# Tuning a minibinder against FlbT

The target is the flagellar biosynthesis repressor FlbT, from unclassified Syntrophaceae.

Target sequence: MALRIELKPRERFILGGAVVRNGDARSEWVLENNVPILRGKNIMSLEEADTPCKRMYFLIQLMYVEGGNLEGHQDTYWALVRDIVGAAPSLLDLIDAVNEQIVGGRYYEALKLTRKLINEEERLIRHADAGSGLSEHP

Starting minibinder: MRRKLSKEEVEEKFEEFVKYLKSFGLAIPDQFLAIVVFLAAIATGDLNILERFREKYVERARRRGLSEEEARRIWEKVIEFAER

A model of the two together, with the target as the first chain:
């Protein structure tokens, strides 16, 4: 499958496990075969992964760029799922959807769904912070 | 009157459950749904979650090559473990 992509100046992307940064000019690339690719806005760094759902995104990202390496990351993944479901059982159906994409080898789709999971996590955290920001008398 | 387990209790039951699943020789994909649903059930104390996902599990397991009879037998074992 040939994929045409246009890269912005200095845009970072991951291609087949390599981290690449475009030069100072816009460029157009044609990928002539199927390799894992993530573009700048969809790349999560380890430093950014400061919540359980973001760490899940980062781990799925690793599985993806490693060519679908679920087995190498399975135990870490289950520890994250345990933490997320234990803290927020309402996220069960979305986590099931993410898991089904991983099982099907559709890692990019799994990442998109995990972004939704991260958004839901942020809403839950914001709601909890708003509640604790109300006058609570110790 | 459902009792919600502590984070530590959930961790302990989860570890026991994963060892239990591995004793069946389940393929990794079949473990995924069982693990997620088990975690939700014990974290909330709502074991009806396991019933809600029974047919979904059976359908997915059949697509992966298990017979319906084997898939249902496995899910019964998941329920039995959660009821302990």
């Amino acid at each position: 499958m040939a994929l045409r992509i246009e890269l912005k100046p200095r845009e970072r992307f991951i291609l087949g496990g390599a981290v690449v940064r475009n030069g100072d000019a816009r460029s157009e690339w044609v990928l002539e075969n199927n390799v894992p690719i993530l573009r700048g806005k969809n790349i999560m760094s380890l430093e950014e992964a400061d919540t359980p759902c973001k760490r899940m995104y980062f781990l799925i990202q690793l599985m993806y760029v490693e060519g679908g390496n679920l087995e190498g990351h399975q135990d870490t993944y289950w520890a994250l799922v345990r933490d997320i479901v234990g803290a927020a059982p309402s996220l069960l159906d979305l986590i099931d959807a993410v898991n089904e994409q991983i099982v099907g080898g559709r890692y990019y789709e799994a990442l998109k769904l995990t972004r939704k999971l991260i958004n839901e996590e942020e809403r839950l955290i914001r709601h909890a912070d708003a509640g604790s920001g109300l006058s609570e008398h110790p | 009157m459902r009792r919600k387990l502590s984070k530590e209790e959930v961790e302990e039951k989860f570890e026991e459950f994963v060892k239990y699943l591995k004793s069946f020789g389940l393929a990794i994909p079949d473990q995924f749904l069982a693990i997620v649903v088990f975690l939700a059930a014990i974290a909330t104390g709502d074991l009806n979650i396991l019933e809600r996902f029974r047919e979904k599990y059976v359908e997915r397991a059949r697509r992966r090559g298990l017979s319906e009879e084997e898939a249902r037998r496995i899910w019964e074992k998941v329920i039995e473990f959660a009821e302990r």

The structures here are computed, so read every effect on binding as a prediction, not a measurement.

## Helix 2 and its neighbors

We begin with V36Y+K56N, using the starting design as our template. Binder V36 rests against target L92 and I95, and binder K56 forms a salt bridge with target D96. (Throughout, residues we discuss below 70 are the binder's, and those from 70 up are the target's.) The pair is predicted to be neutral, so the template stays. Y36 hydrogen-bonds to D96 and leans on D96 and N99, while N56 only grazes D96. The new contacts may offset the lost salt bridge.

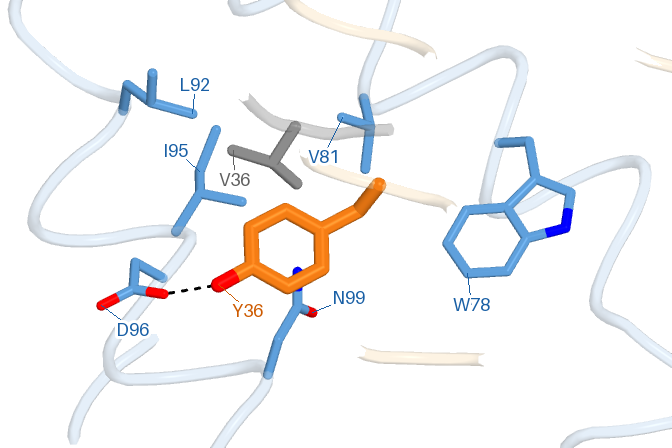
V36Y near target W78, V81, L92, I95, D96 and N99, with the old side chain gray, the new one orange and the target's residues blue. The close-ups each come from a single predicted structure, whose polar contacts are dashed; the discussion ignores those that don't recur across predictions.

Next, P29V replaces a helix 2 proline that sits against target V103. In silico, it performs about like the template. Valine only brushes L70 and V103, which suggests that close packing here contributes little.

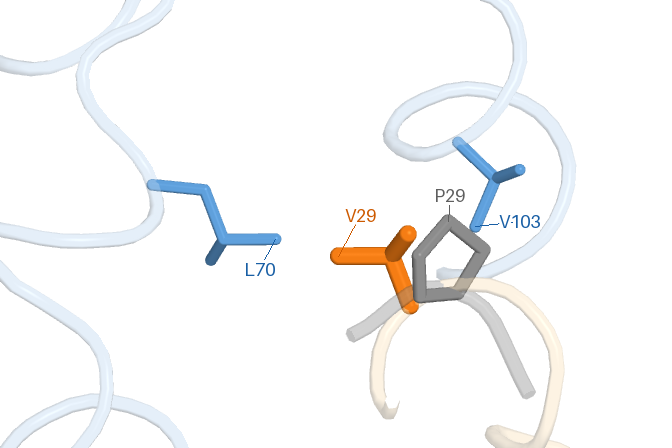
P29V beside target L70 and V103.

On helix 1, K22Y changes a lysine in faint contact with target D75. This too is predicted to be neutral. The tyrosine scarcely reaches Q74, so we have probably traded one marginal contact for another.

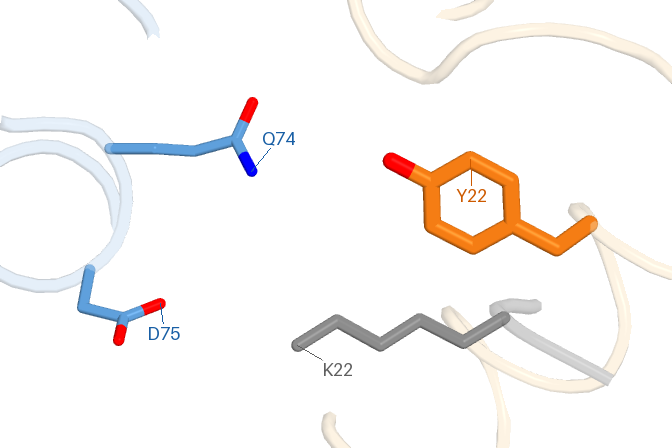
K22Y with target Q74 and D75.

Now consider F53I, on helix 3, where the phenylalanine lies against target L92. The variant is expected to be a much stronger binder and becomes our template. Isoleucine itself hardly touches the target, just skimming D93. But elsewhere, binder V18 and Q31 meet W78, and Q31 hydrogen-bonds to Q74, while A40 eases off L92. The gain may come from how the whole binder settles.

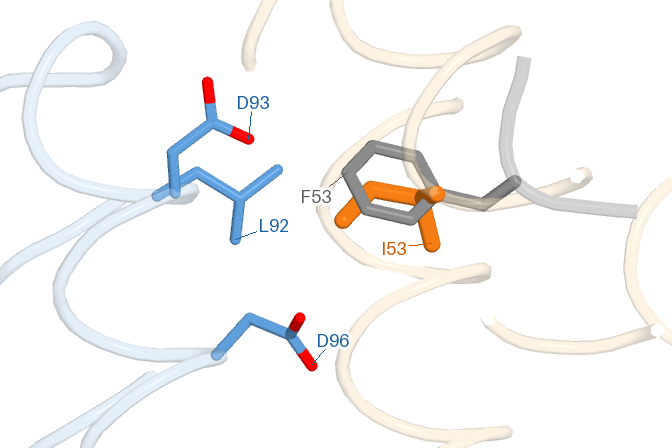
F53I near target L92, D93 and D96.

Q31R alters that helix 2 glutamine, with its hydrogen bond to target Q74 and its contact with W78. It underperforms badly in silico, and we keep Q31. Arginine still lies against W78 but loses the hydrogen bond, which plausibly matters in this pose.

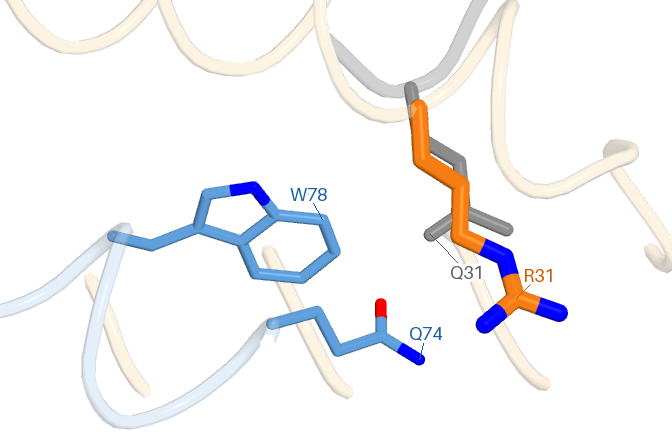
Q31R beside target Q74 and W78.

## The surface around V85 and L92

In L39V+I53Y, we change a helix 2 leucine that covers target V81, R82 and V85, along with the isoleucine skimming D93. The combination is predicted to be beneficial, and both mutations go forward. V39 keeps R82 and V85, while Y53 lies against L92 and D93 and hydrogen-bonds to D93. Tyrosine suits such a boundary, offering a ring to the leucine and a hydroxyl to the acid. The pose also shifts, bringing binder I28 onto W78, V36 onto V85 and V37 onto L92, so we cannot credit either mutation alone.

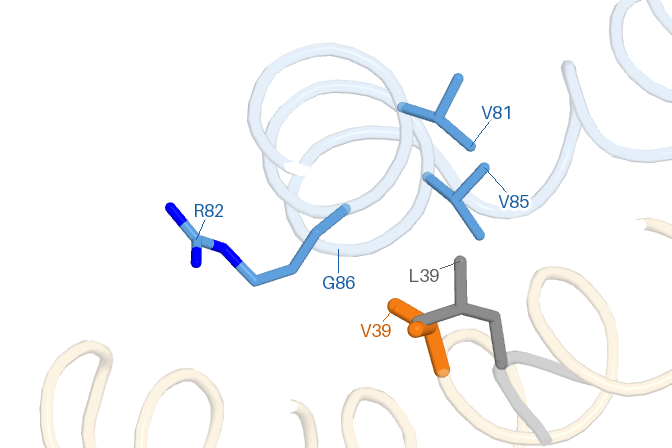
L39V among target V81, R82, V85 and G86.

A40T+Y53F changes that tyrosine, with its bond to target D93, and a helix 2 alanine lightly touching V85, P89 and L92. We expect a weaker binder and set it aside. Both new residues contact L92, but phenylalanine has no hydroxyl to offer D93. That loss, the extra bulk at position 40, or both could be responsible.

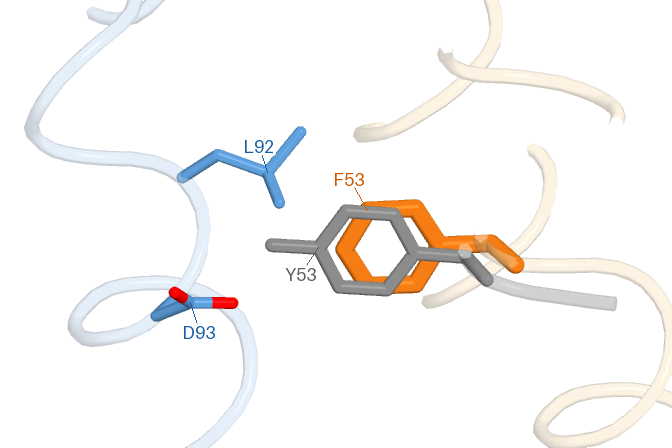
Y53F with target L92 and D93.

A40L changes only the alanine, which sits just within reach of target V85, P89 and L92. It is predicted to be strongly deleterious. Leucine presses against all of them, yet binder I28, V36 and V37 lose the contacts they gained when the pose shifted. The larger side chain probably acts as a wedge. Notice that more contact at one position can cost contact elsewhere.

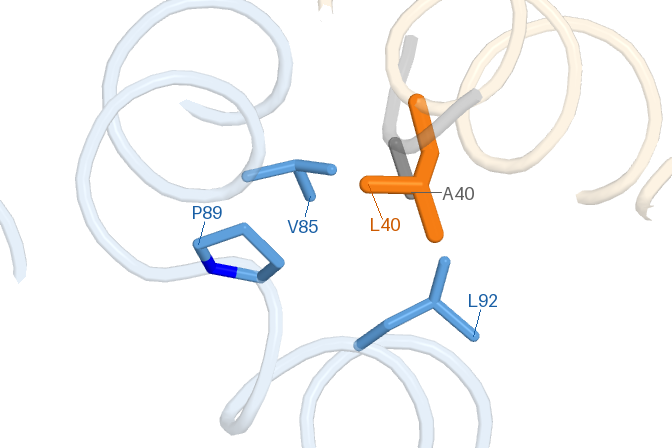
A40L facing target V85, P89 and L92.

Staying on helix 2, we have L33T+V36A. Binder L33 lies against target D96, and V36 against V85 and L92. This variant outperforms the template in silico and replaces it. T33 only brushes D96 and E100, and A36 lightly touches V81, V85, L92, I95 and N99. Meanwhile, binder P29 regains V103, Q31 meets W78, and I28 moves from W78 to Q74. Smaller side chains may let the helix seat better, or it may help to remove a leucine from beside an acid. The pair cannot tell us which.

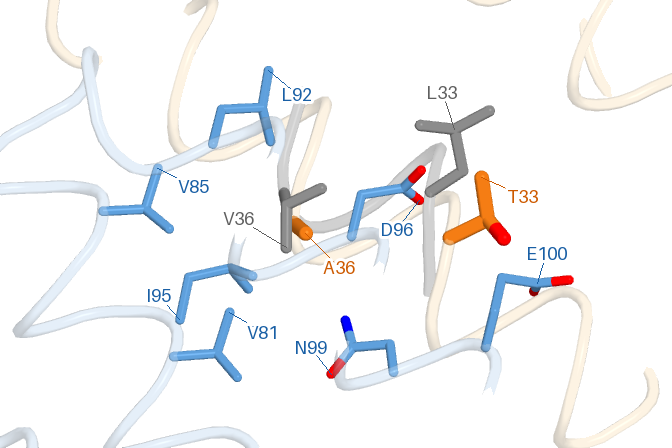
L33T+V36A with target V81, V85, L92, I95, D96, N99 and E100.

## Around W78, R82 and P89

Take E11R+Q31R. On helix 1, E11 rests against target R82, close to the like charge of D83, while Q31 now contacts W78 without its bond to Q74. The predicted effect is neutral, and we carry neither forward. The arginines keep the R82 and W78 contacts. Any relief from repulsion by D83 may be offset by placing a positive charge beside R82.

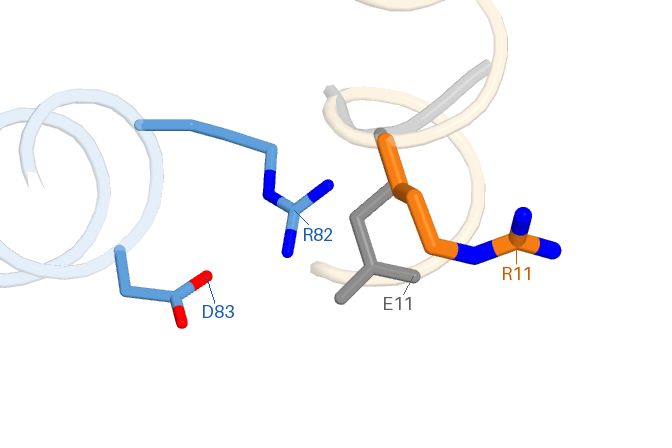
E11R near target R82 and D83.

T44S trims a helix 2 threonine that touches target P89. We expect binding to be essentially unchanged. Serine keeps the contact, so the methyl group seems dispensable.

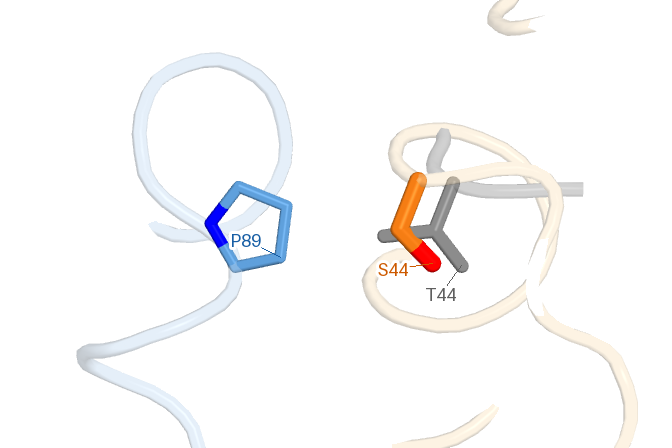
T44S beside target P89.

With F14L, we replace a helix 1 ring that lies against target W78 and R82. The result is expected to be a far weaker binder. Leucine holds on to R82 but loses W78. Hydrophobicity alone appears insufficient here, and the reach and flat face of the ring probably matter.

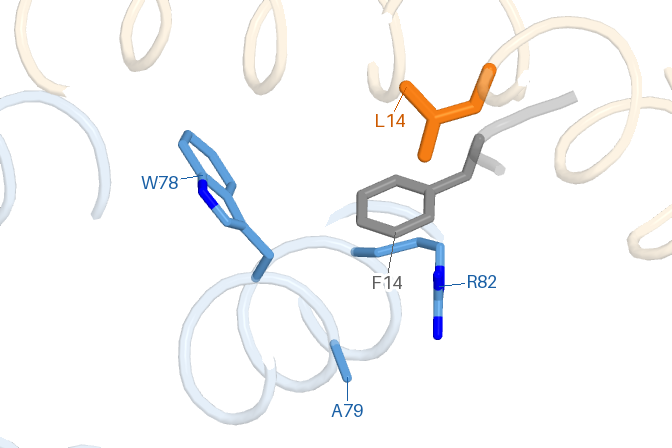
F14L with target W78, A79 and R82.

F14Y+V37I changes the same phenylalanine, plus a helix 2 valine that grazes target L92. It underperforms in silico. Y14 keeps W78 and R82, and I37 only skims L92 and D96, so the contacts don't explain the drop. The added hydroxyl may be poorly accommodated, but it is not tested alone.

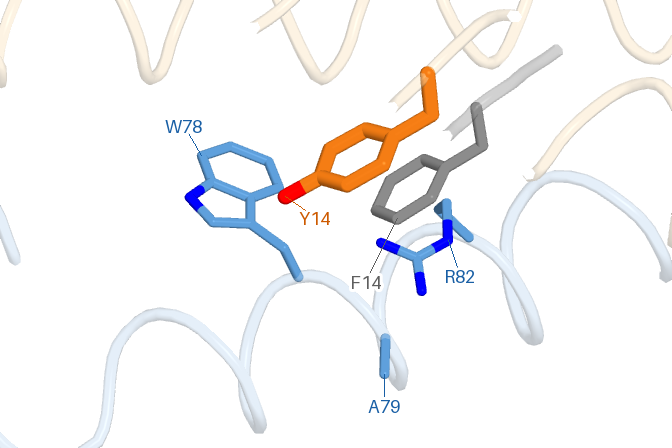
F14Y with target W78, A79 and R82.

In the current template, binder K22 forms a salt bridge with target D75, and A43, on helix 2, sits against G86. Changing them with K22E+A43Y is predicted to be deleterious. E22 makes no lasting contact, while Y43 reaches G86 and P89. Turning the partner of an acid into another acid is a plausible cost, though the bulky tyrosine could also contribute.

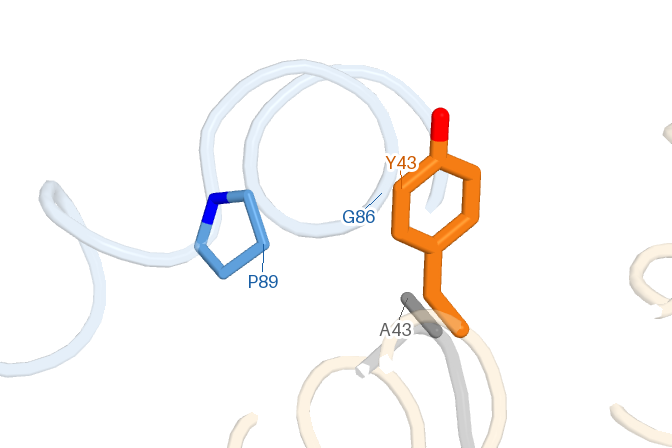
A43Y facing target G86 and P89.

## The acidic patch and contacts across the face

Y53I+R60H changes two helix 3 residues. Y53 lies against target L92 and D96 and hydrogen-bonds to D93, while R60 forms salt bridges with D96 and E100. The variant underperforms severely in silico, and its placement on the target is too uncertain for us to read contacts. Isoleucine cannot make the hydrogen bond, and histidine is shorter than arginine and mostly uncharged. Since isoleucine served well in an earlier template, we might suspect R60H, but the background has changed too.

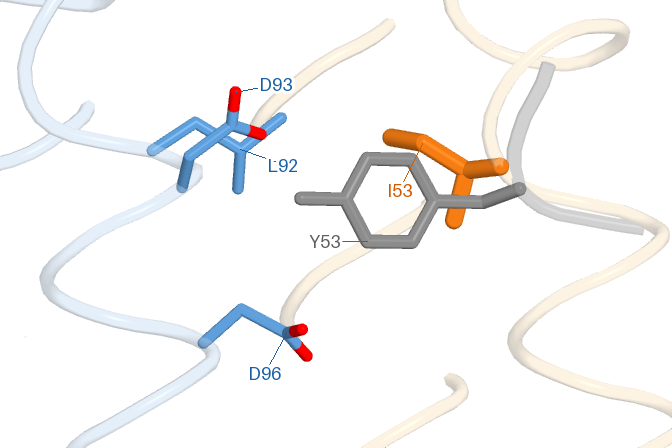
Y53I, overlaid on the template's pose, with target L92, D93 and D96.

We return to Q31R by itself, where the glutamine now just rests against target W78. This time it is predicted to be neutral, and the template stands. Arginine preserves that contact. The earlier penalty may have depended on a hydrogen bond to Q74 that this template lacks.

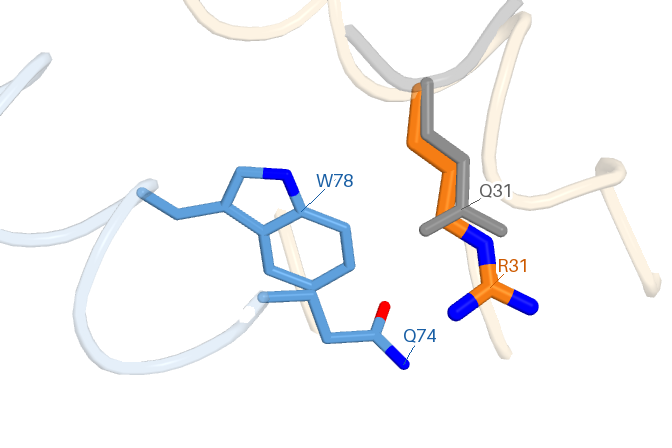
Q31R near target Q74 and W78.

For V10I+A43N, we start from a helix 1 valine brushing target R82 and the alanine against G86. A weaker binder is expected. I10 has no persistent contact, and N43 still meets G86, so the contacts say little about why. Both variants that enlarge A43 lose ground, hinting that a small residue fits best against the glycine, although each carries another mutation.

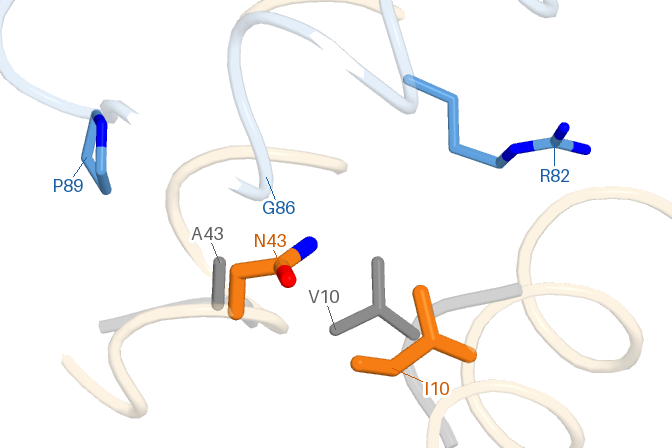
V10I+A43N with target R82, G86 and P89.

F14Y+R60H combines changes to the ring on target W78 and R82 and the arginine bridging D96 and E100. This is predicted to be highly deleterious. Y14 again keeps its partners, but H60 loses the salt bridges and merely grazes E100. The drop exceeds that of F14Y+V37I, consistent with a cost for losing the arginine.

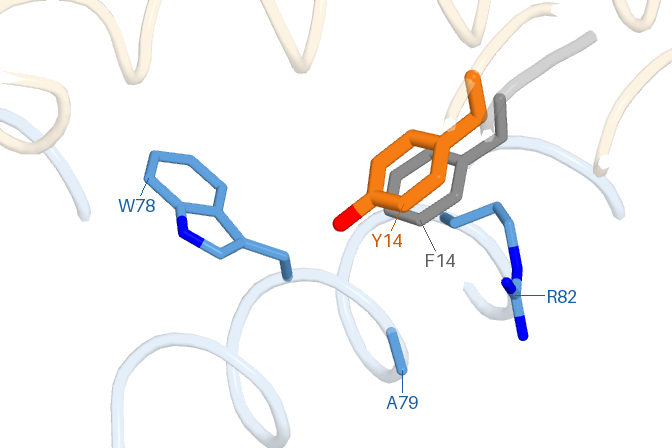
F14Y beside target W78, A79 and R82.

V10P+R60K replaces the valine near target R82 and that same arginine between D96 and E100. We expect a much weaker binder. P10 has no stable contact, and K60 pairs with D96 but not E100. New salt bridges from binder E11 to R82 and K56 to D93 do not rescue it. Lysine may lack the span of arginine's broad charged group, but proline could also disturb helix 1.

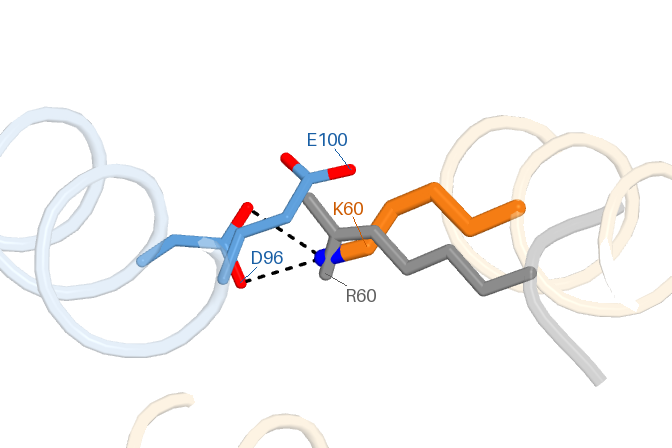
R60K with target D96 and E100.

## What FlbT asks of a binder

Our best design is the template established by L33T+V36A. Relative to the start it carries L33T+V36A+L39V+F53Y, and it is expected to be a much stronger binder, with a confidently modeled interface.

Final sequence: MRRKLSKEEVEEKFEEFVKYLKSFGLAIPDQFTAIAVFVAAIATGDLNILERYREKYVERARRRGLSEEEARRIWEKVIEFAER

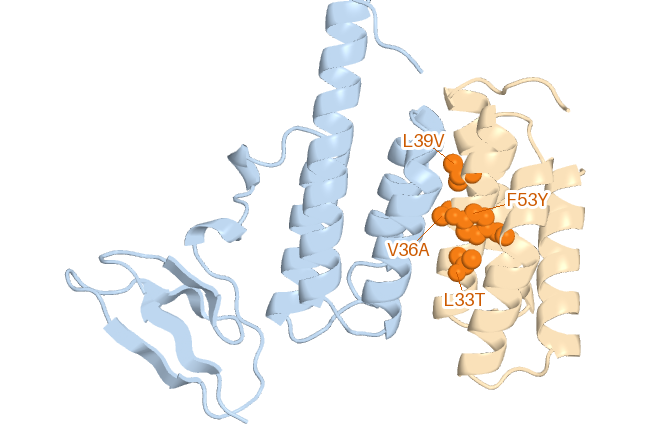
The final complex, with the target pale blue, the binder pale orange and side chains that differ from the start as orange spheres.

The predictions favor phenylalanine at binder position 14, against target W78 and R82. Binder F32, which we never vary, lies across L70, Q74, Y77, W78, N99 and V103, and V18 and I35 add hydrophobic contact with W78.

Where helix 2 crosses V85, G86 and L92, they favor small side chains: alanine at 36, 40 and 43, and valine at 39. The evidence is clearest at 40, since the others change only in pairs.

Along the target's acidic residues, they favor hydrogen-bond donors and positive charge: Y53 for D93, K56 for D96, R60 for D96 and E100, and K22 for D75. Here too, the support comes from paired mutations and modeled contacts. Positions 29 and 44 tolerate modest changes, while the tolerance of 31 depends on the template.

The modeled results argue against bulk at 40, losing the ring at 14, and giving up the arginine at 60, whose every replacement comes in a variant predicted to bind far more weakly.